A binder for this site on the MH1 domain of rat Smad7 (Mothers against decapentaplegic homolog 7) faced a mixed chemical problem. Lysines and arginines lay close to glutamates, with leucines and a proline among them, so a side chain that suited one neighbour could offend the next. The structures and outcomes described here are unverified computational predictions, not measurements.

The target sequence was: KAVRGAKGHHHPHPPSSGAGAAGGAEADLKALTHSVLKKLKERQLELLLQAVESRGGTRTACLLLPGRLDCRLGPGAPASAQPAQPPSSYSLPLLLCKVFRWPDLRHSSEVKRLCCCESYGKINPELVCCNPHHLSRLCELESP

The starting antibody Fv was: VH: QITLKESGPTLVKPTQTLTLTCTVSGFSLSTYDVHWIRQPPGKALEWLGVIYYEDEKNYNAAFMSRLTITKDNSKNQVVLTMNNMDPVDTATYYCARDDAWTQELQYWGQGTLVTVSS VL: DIQMTQSPSSLSASVGDRVTITCKASQDISDDLAWYQQKPGKAPKLLIYDADNLHTGVPDRFSGSGYGTDFTFTISSLQPEDIATYFCQQEKGNTATFGQGTKLEIK

Numbering is sequential along each chain, with no antibody scheme. Binder residues are marked heavy or light, and unmarked residues belong to the target. Each trial mutated the incumbent, the best design up to that point, and was compared with it.

## Trial 1

As a result of heavy Y32→D, a great deal of predicted affinity was lost. The CDR-H1 tyrosine had hydrogen-bonded to E126 and rested against L127. An aspartate there would probably repel the glutamate and cover the leucine poorly, although this variant could not be placed reliably on the target.

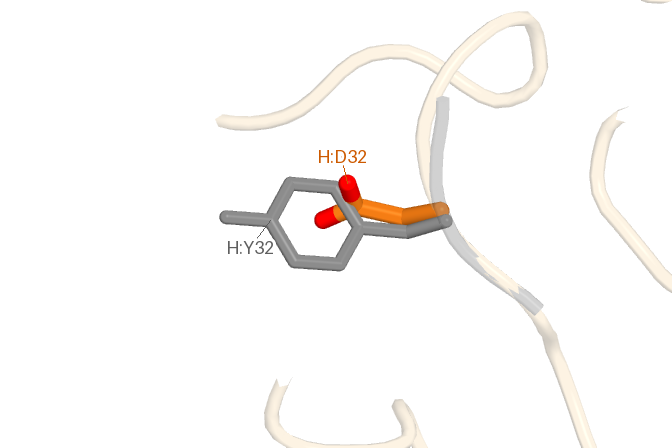
Heavy Y32→D, with the old binder overlaid on the new pose and no target residue near enough to draw; close-ups show old side chains gray, new ones orange and target residues blue. Throughout, dashed lines are the polar contacts of just the one model drawn; only those that persist from model to model count as bonds in the text.

## Trial 2

Introducing heavy Y52→W raised the predicted affinity, and this variant became the incumbent. Both rings lay against R43, but the larger indole plausibly gave the arginine a better cation–π surface in CDR-H2. The binder also resettled, bringing heavy E56 and light N94 against R43, and heavy E54 against L47.

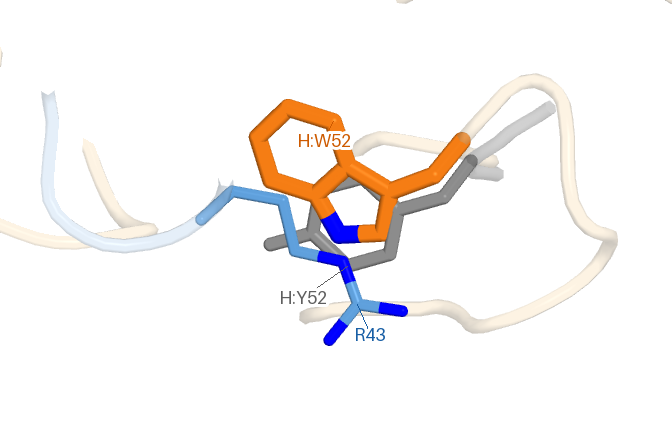
Heavy Y52→W beside R43, with the old binder overlaid on the new pose.

## Trial 3

When the binder carried heavy E56→S + light D52→K + light N94→S, its predicted affinity fell. In CDR-L3, light N94 had contacted E42, R43 and E46, whereas serine kept only a backbone hydrogen bond to E42. Heavy S56 traded packing for a hydrogen bond with R43, and light position 52 had no steady contact either way. The thinner network may have contributed, as may a lost salt bridge between light D50 and K41.

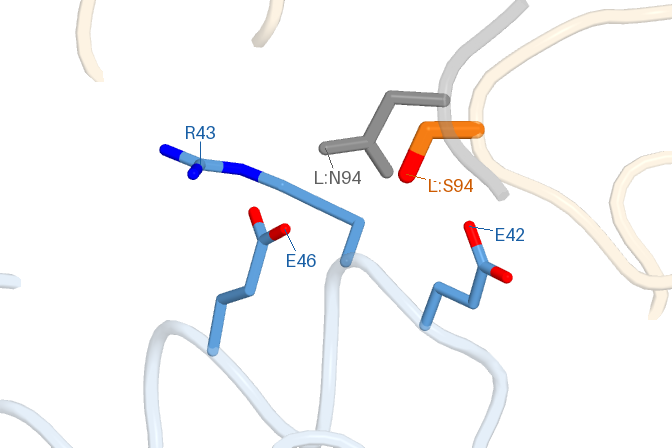
Light N94→S with E42, R43 and E46.

## Trial 4

The binder was altered by heavy Y32→K + heavy T102→Q + heavy E104→W + light G93→H. Its modelled grip stayed about the same, and the incumbent was retained. Heavy K32 only grazed E126 and L127, and both new CDR-H3 residues merely brushed K41. Light H93 gained hydrogen bonds to E42, perhaps offsetting the missing tyrosine contacts.

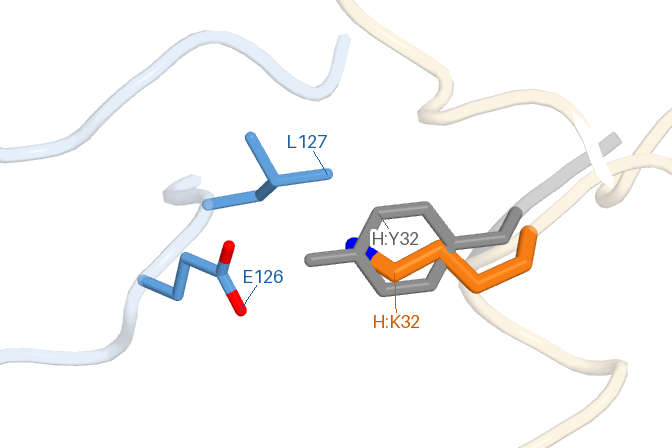
Heavy Y32→K with E126 and L127.

## Trial 5

With heavy A100→T + light Y49→L + light H55→L + light N94→H in place, predicted binding was far weaker than the incumbent's. The binder sat differently: heavy position 100 in CDR-H3 left Q44 and L127 to hydrogen-bond with R68, and light H94 lay against K41 without the asparagine's hydrogen bonds. Neither leucine substitution involved a steady target contact.

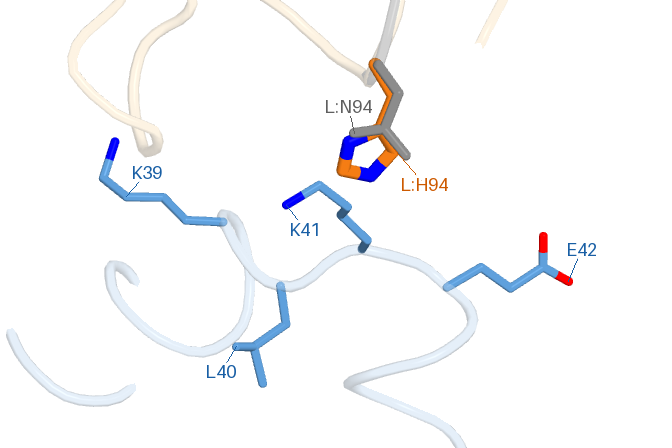
Light N94→H with K39, L40, K41 and E42, the old binder overlaid on the new pose.

## Trial 6

In the heavy E56→G + heavy Q103→N + heavy Q106→G variant, the predicted hold was slightly stronger, and all three mutations were carried forward. Heavy positions 56 and 103 eased away from R43 and K41 respectively, while heavy position 106 still had no steady contact. Light N94 gained a hydrogen bond to E42, but otherwise the contacts did little to explain the small gain.

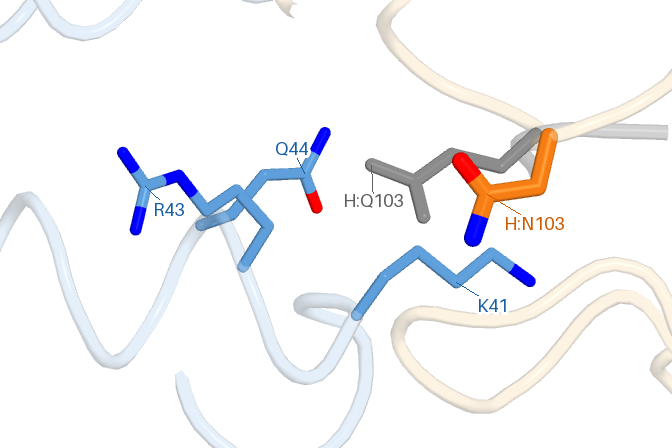
Heavy Q103→N with K41, R43 and Q44.

## Trial 7

As a result of heavy W52→Y + heavy A100→P + heavy W101→E + light E91→D, predicted affinity was neither gained nor lost, so the incumbent stayed. Heavy W101 had spread across K39, L40, L65, P66 and L69. Glutamate instead formed a salt bridge with R68, a possible compensation, though it lay near the like-charged E126. Heavy P100 met P66 and L127, heavy Y52 stayed on R43, and light D91 contacted the target's N-terminal residues.

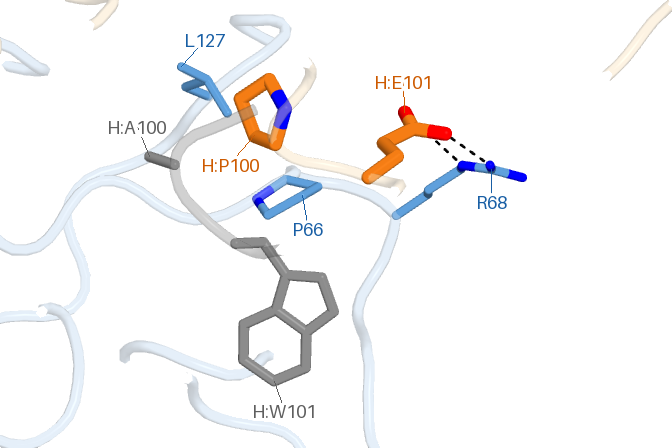
Heavy W101→E + heavy A100→P with P66, R68 and L127, the old binder overlaid on the new pose.

## Trial 8

Introducing heavy S30→T + heavy N58→S + light E91→D + light G93→H raised the computed affinity, making this the incumbent. Light E91 had only skimmed K41, whereas the shorter aspartate packed against it and formed a salt bridge. That was a plausible contributor, but it was not tested alone. Heavy T30 gave up a hydrogen bond to E118, and heavy S58 and light H93 made little or no contact. Meanwhile heavy W101 moved from L40, L65 and L69 onto R68, and heavy A100 reached E126.

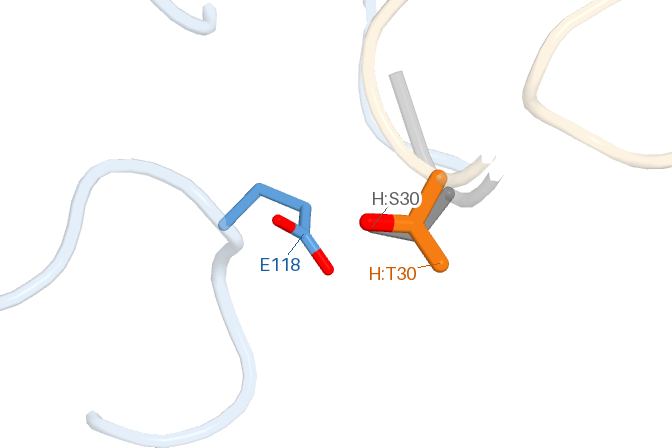
Heavy S30→T with E118.

## Trial 9

When this incumbent carried heavy Y32→D, its expected affinity fell. The hydrogen bond to E126 and the packing against L127 disappeared, and heavy A100 lost both residues too. As in the first trial, a short acid seemed a poor partner for a glutamate beside a leucine.

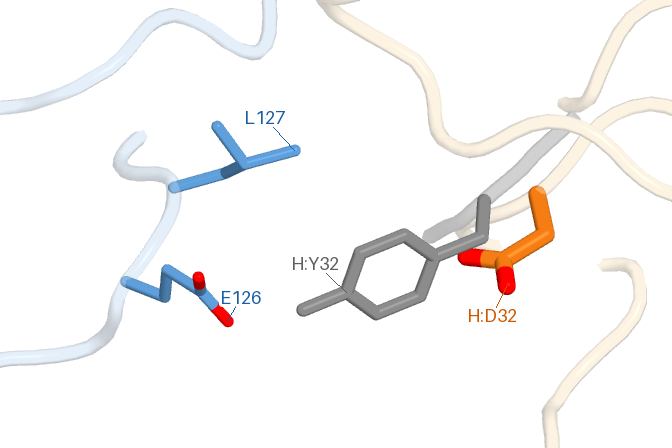
Heavy Y32→D with E126 and L127.

## Trial 10

The binder was altered by light N94→R, and its predicted grip was thereby loosened. Arginine kept the backbone hydrogen bond to E42 and formed a salt bridge with E46, but it lost the asparagine's contacts with R43, including a hydrogen bond to that residue's backbone. The salt bridge between light D32 and K41 also went. A new charge pair apparently could not repay the loss of a compact amide's fit.

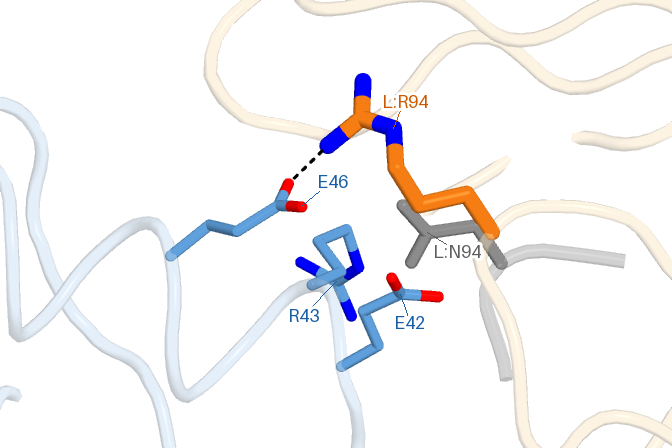
Light N94→R with E42, R43 and E46.

## Trial 11

With heavy E54→N + heavy N103→Q + light S30→T in place, modelled binding was far weaker than the incumbent's. Heavy E54 in CDR-H2 had paired with R43 and touched L47 and A61; neutral asparagine kept only A61. Heavy Q103 kept K41 but lost P66, and light T30 lost a faint contact with K38. The missing charge was a reasonable suspect, even though heavy D33 took up a salt bridge with R43.

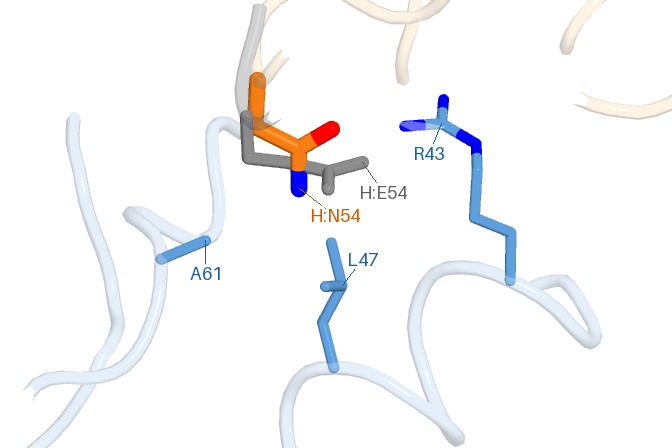
Heavy E54→N with R43, L47 and A61.

## Trial 12

In the heavy A100→Y variant, the predicted hold was weaker. Alanine had fitted against E126 and L127, while tyrosine touched L64 and L127 and hydrogen-bonded to the L64 backbone. Its bulk seemed to displace other contacts, since heavy W101 left R68, heavy N103 left K41, and light D91 lost its salt bridge.

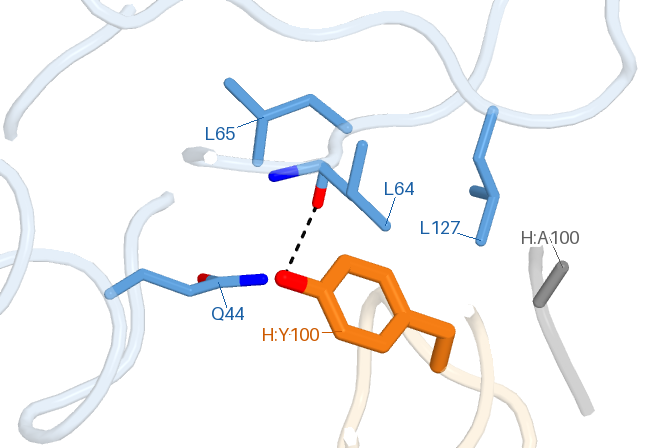
Heavy A100→Y with Q44, L64, L65 and L127, the old binder overlaid on the new pose.

## Trial 13

As a result of heavy T30→H + heavy W52→G + heavy Y53→F + light D50→W, predicted affinity dropped sharply. The mutations removed the ring against R43, the acid paired with R68, and the hydroxyl with which heavy Y53 had presumably bonded to the backbone of C62 and L64. No dependable pose emerged, and the damage could not be assigned to any one change.

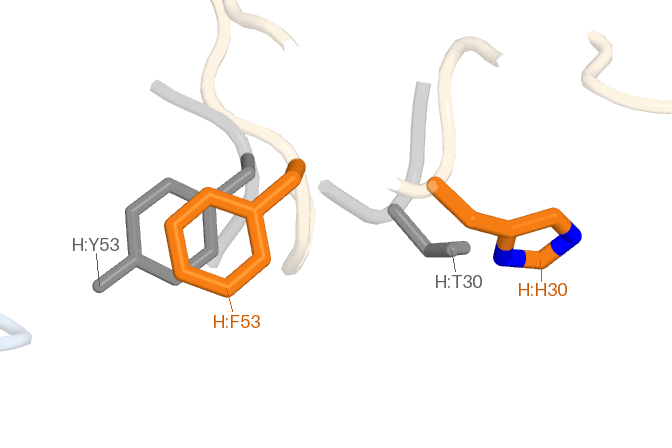
Heavy Y53→F + heavy T30→H, with the old binder overlaid on the new pose and no target residue near enough to draw.

## Trial 14

Introducing heavy A100→G + heavy W101→I + light D32→N + light N94→S greatly lowered the computed affinity. Both smaller CDR-H3 residues made only glancing contacts, and light S94 lost R43 and E46. Light N32 offered K41 a hydrogen bond in place of a salt bridge, and the bridge from light D91 vanished as well. Several anchors appeared to weaken together.

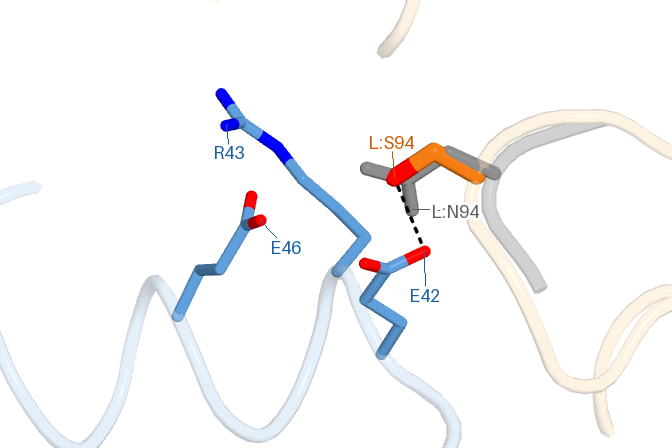
Light N94→S with E42, R43 and E46.

## Trial 15

When the binder carried heavy W52→D + heavy W101→R + light N94→D, its predicted affinity fell steeply. Heavy D52 formed a salt bridge with R43, but in a different binding pose. Heavy R101 abandoned G67 and R68 for K39, and light D94 put a negative charge near E42. Like-charge repulsion at those two positions may have outweighed the new pair.

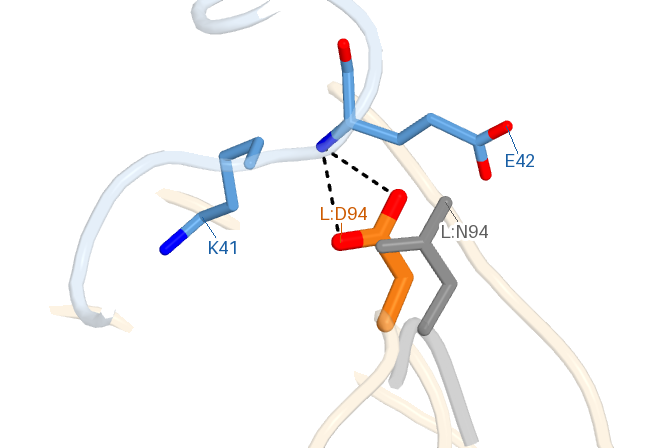
Light N94→D with K41 and E42, the old binder overlaid on the new pose.

## Trial 16

The binder was altered by heavy W52→Y + heavy Y53→I + light D91→L, which loosened its modelled grip severely. Heavy I53 still touched L64 but lost the hydrogen bonds to the target backbone, and light L91 could not pair with K41. These polar losses seemed likelier causes than heavy Y52, which remained against R43.

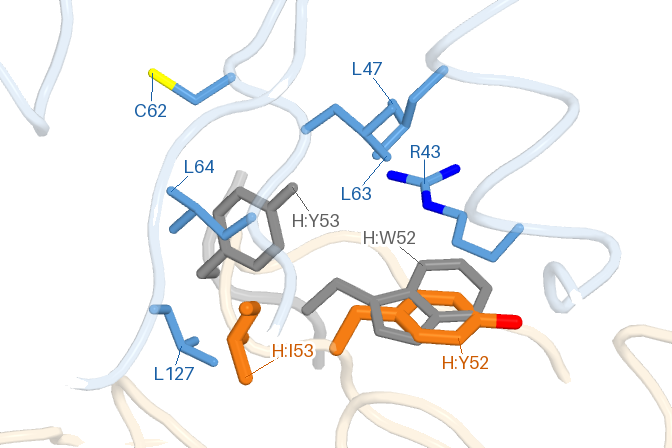
Heavy Y53→I + heavy W52→Y with R43, C62, L64 and neighbouring target residues.

## Trial 17

With heavy A100→Y + heavy T102→W + heavy N103→Q + light D91→Q in place, predicted binding was weaker than the incumbent's. Heavy W102 exchanged a backbone hydrogen bond to R68 for packing along K39, L40 and K41. The other three positions lost all steady contact, including a salt bridge to K41, and the added aromatic surface apparently did not compensate.

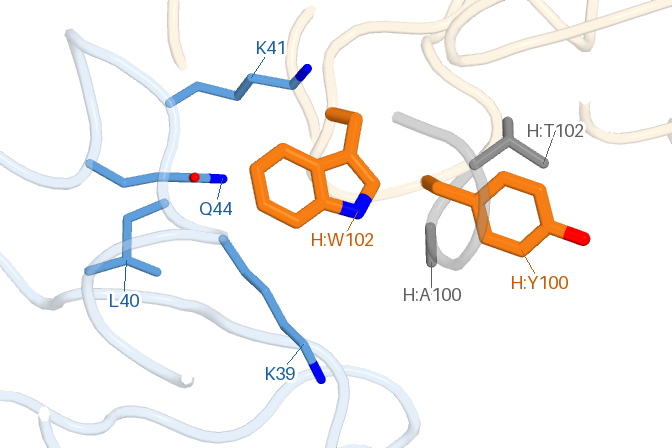
Heavy T102→W + heavy A100→Y with K39, L40, K41 and Q44, the old binder overlaid on the new pose.

## Trial 18

In the heavy W52→Y + heavy S58→N + heavy W101→E variant, the predicted hold was essentially unchanged, and the incumbent stayed. Heavy Y52 kept R43, heavy N58 made no steady contact, and heavy E101 only brushed R68, where tryptophan had packed and hydrogen-bonded. New hydrogen bonds from light S30 to H9 and light H93 to E42 may have balanced that loss.

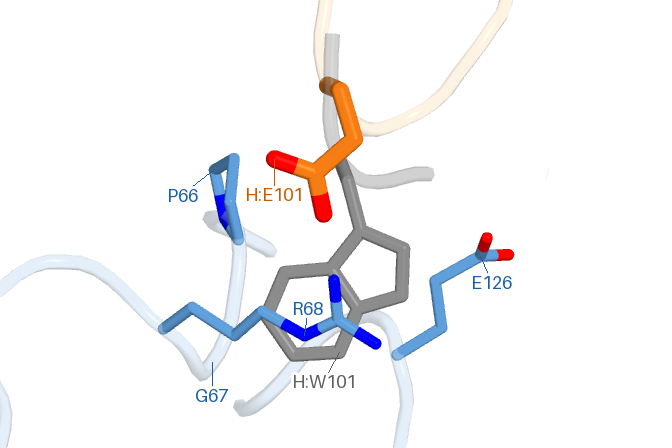
Heavy W101→E with P66, G67, R68 and E126.

## Trial 19

As a result of heavy E54→N + light D91→E + light H93→G, much predicted affinity was lost. Heavy N54 again kept only A61, light E91 scarcely reached K41, and light position 93 remained marginal at E42. Losing two salt bridges probably mattered, and new ones from heavy D33 and heavy D98 to R43 did not rescue the shifted pose.

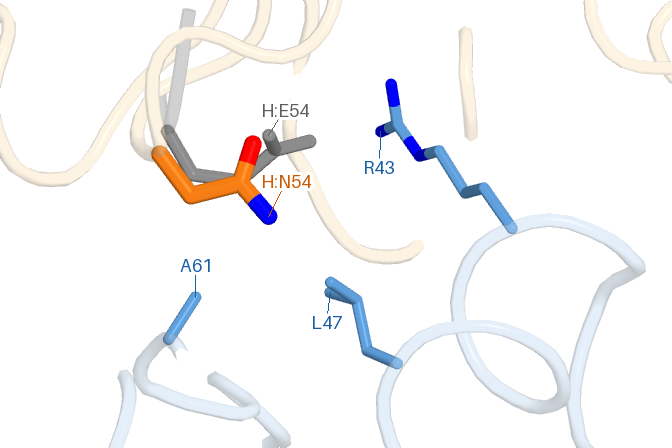
Heavy E54→N with R43, L47 and A61.

## What the predictions favored

The best design came from trial 8 and was predicted to bind far better than the start. It carried heavy S30→T + Y52→W + E56→G + N58→S + Q103→N + Q106→G, together with light E91→D + G93→H.

Its sequence was: VH: QITLKESGPTLVKPTQTLTLTCTVSGFSLTTYDVHWIRQPPGKALEWLGVIWYEDGKSYNAAFMSRLTITKDNSKNQVVLTMNNMDPVDTATYYCARDDAWTNELGYWGQGTLVTVSS VL: DIQMTQSPSSLSASVGDRVTITCKASQDISDDLAWYQQKPGKAPKLLIYDADNLHTGVPDRFSGSGYGTDFTFTISSLQPEDIATYFCQQDKHNTATFGQGTKLEIK

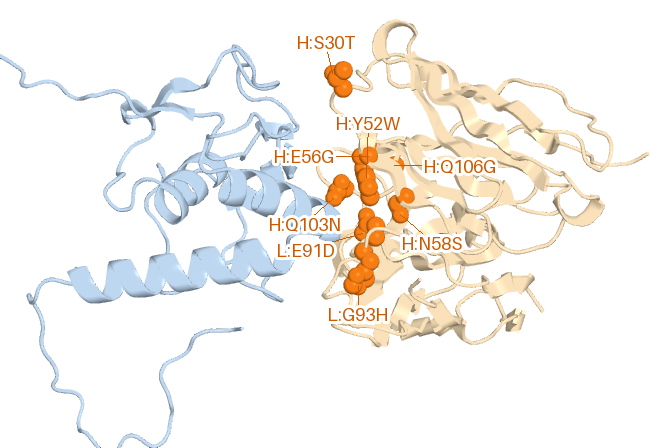
The whole final complex, with the target pale blue, the binder pale orange and side chains that differ from the start as orange spheres.

The predictions favored well-placed acids facing the target's basic residues: heavy E54 at R43, light D32 and light D91 at K41, and light D50 at R68, although none was mutated alone. They also favored aromatics, with heavy Y32 at E126 and L127, heavy Y53 bonding to the backbone of C62 and L64, and a ring at heavy position 52 against R43. Tryptophan beat tyrosine there as a single mutation, though tyrosine was tolerated in some combinations.

Light position 94 did best as asparagine, spanning E42, R43 and E46, and heavy position 100 suited a compact residue such as alanine. Heavy W101 was more negotiable, since two combinations containing glutamate there held level.

The clearest things to avoid, each predicted to weaken binding on its own, were aspartate at heavy position 32, tyrosine at heavy position 100 and arginine at light position 94. The last two made attractive new contacts, but apparently at too high a cost to those already in place.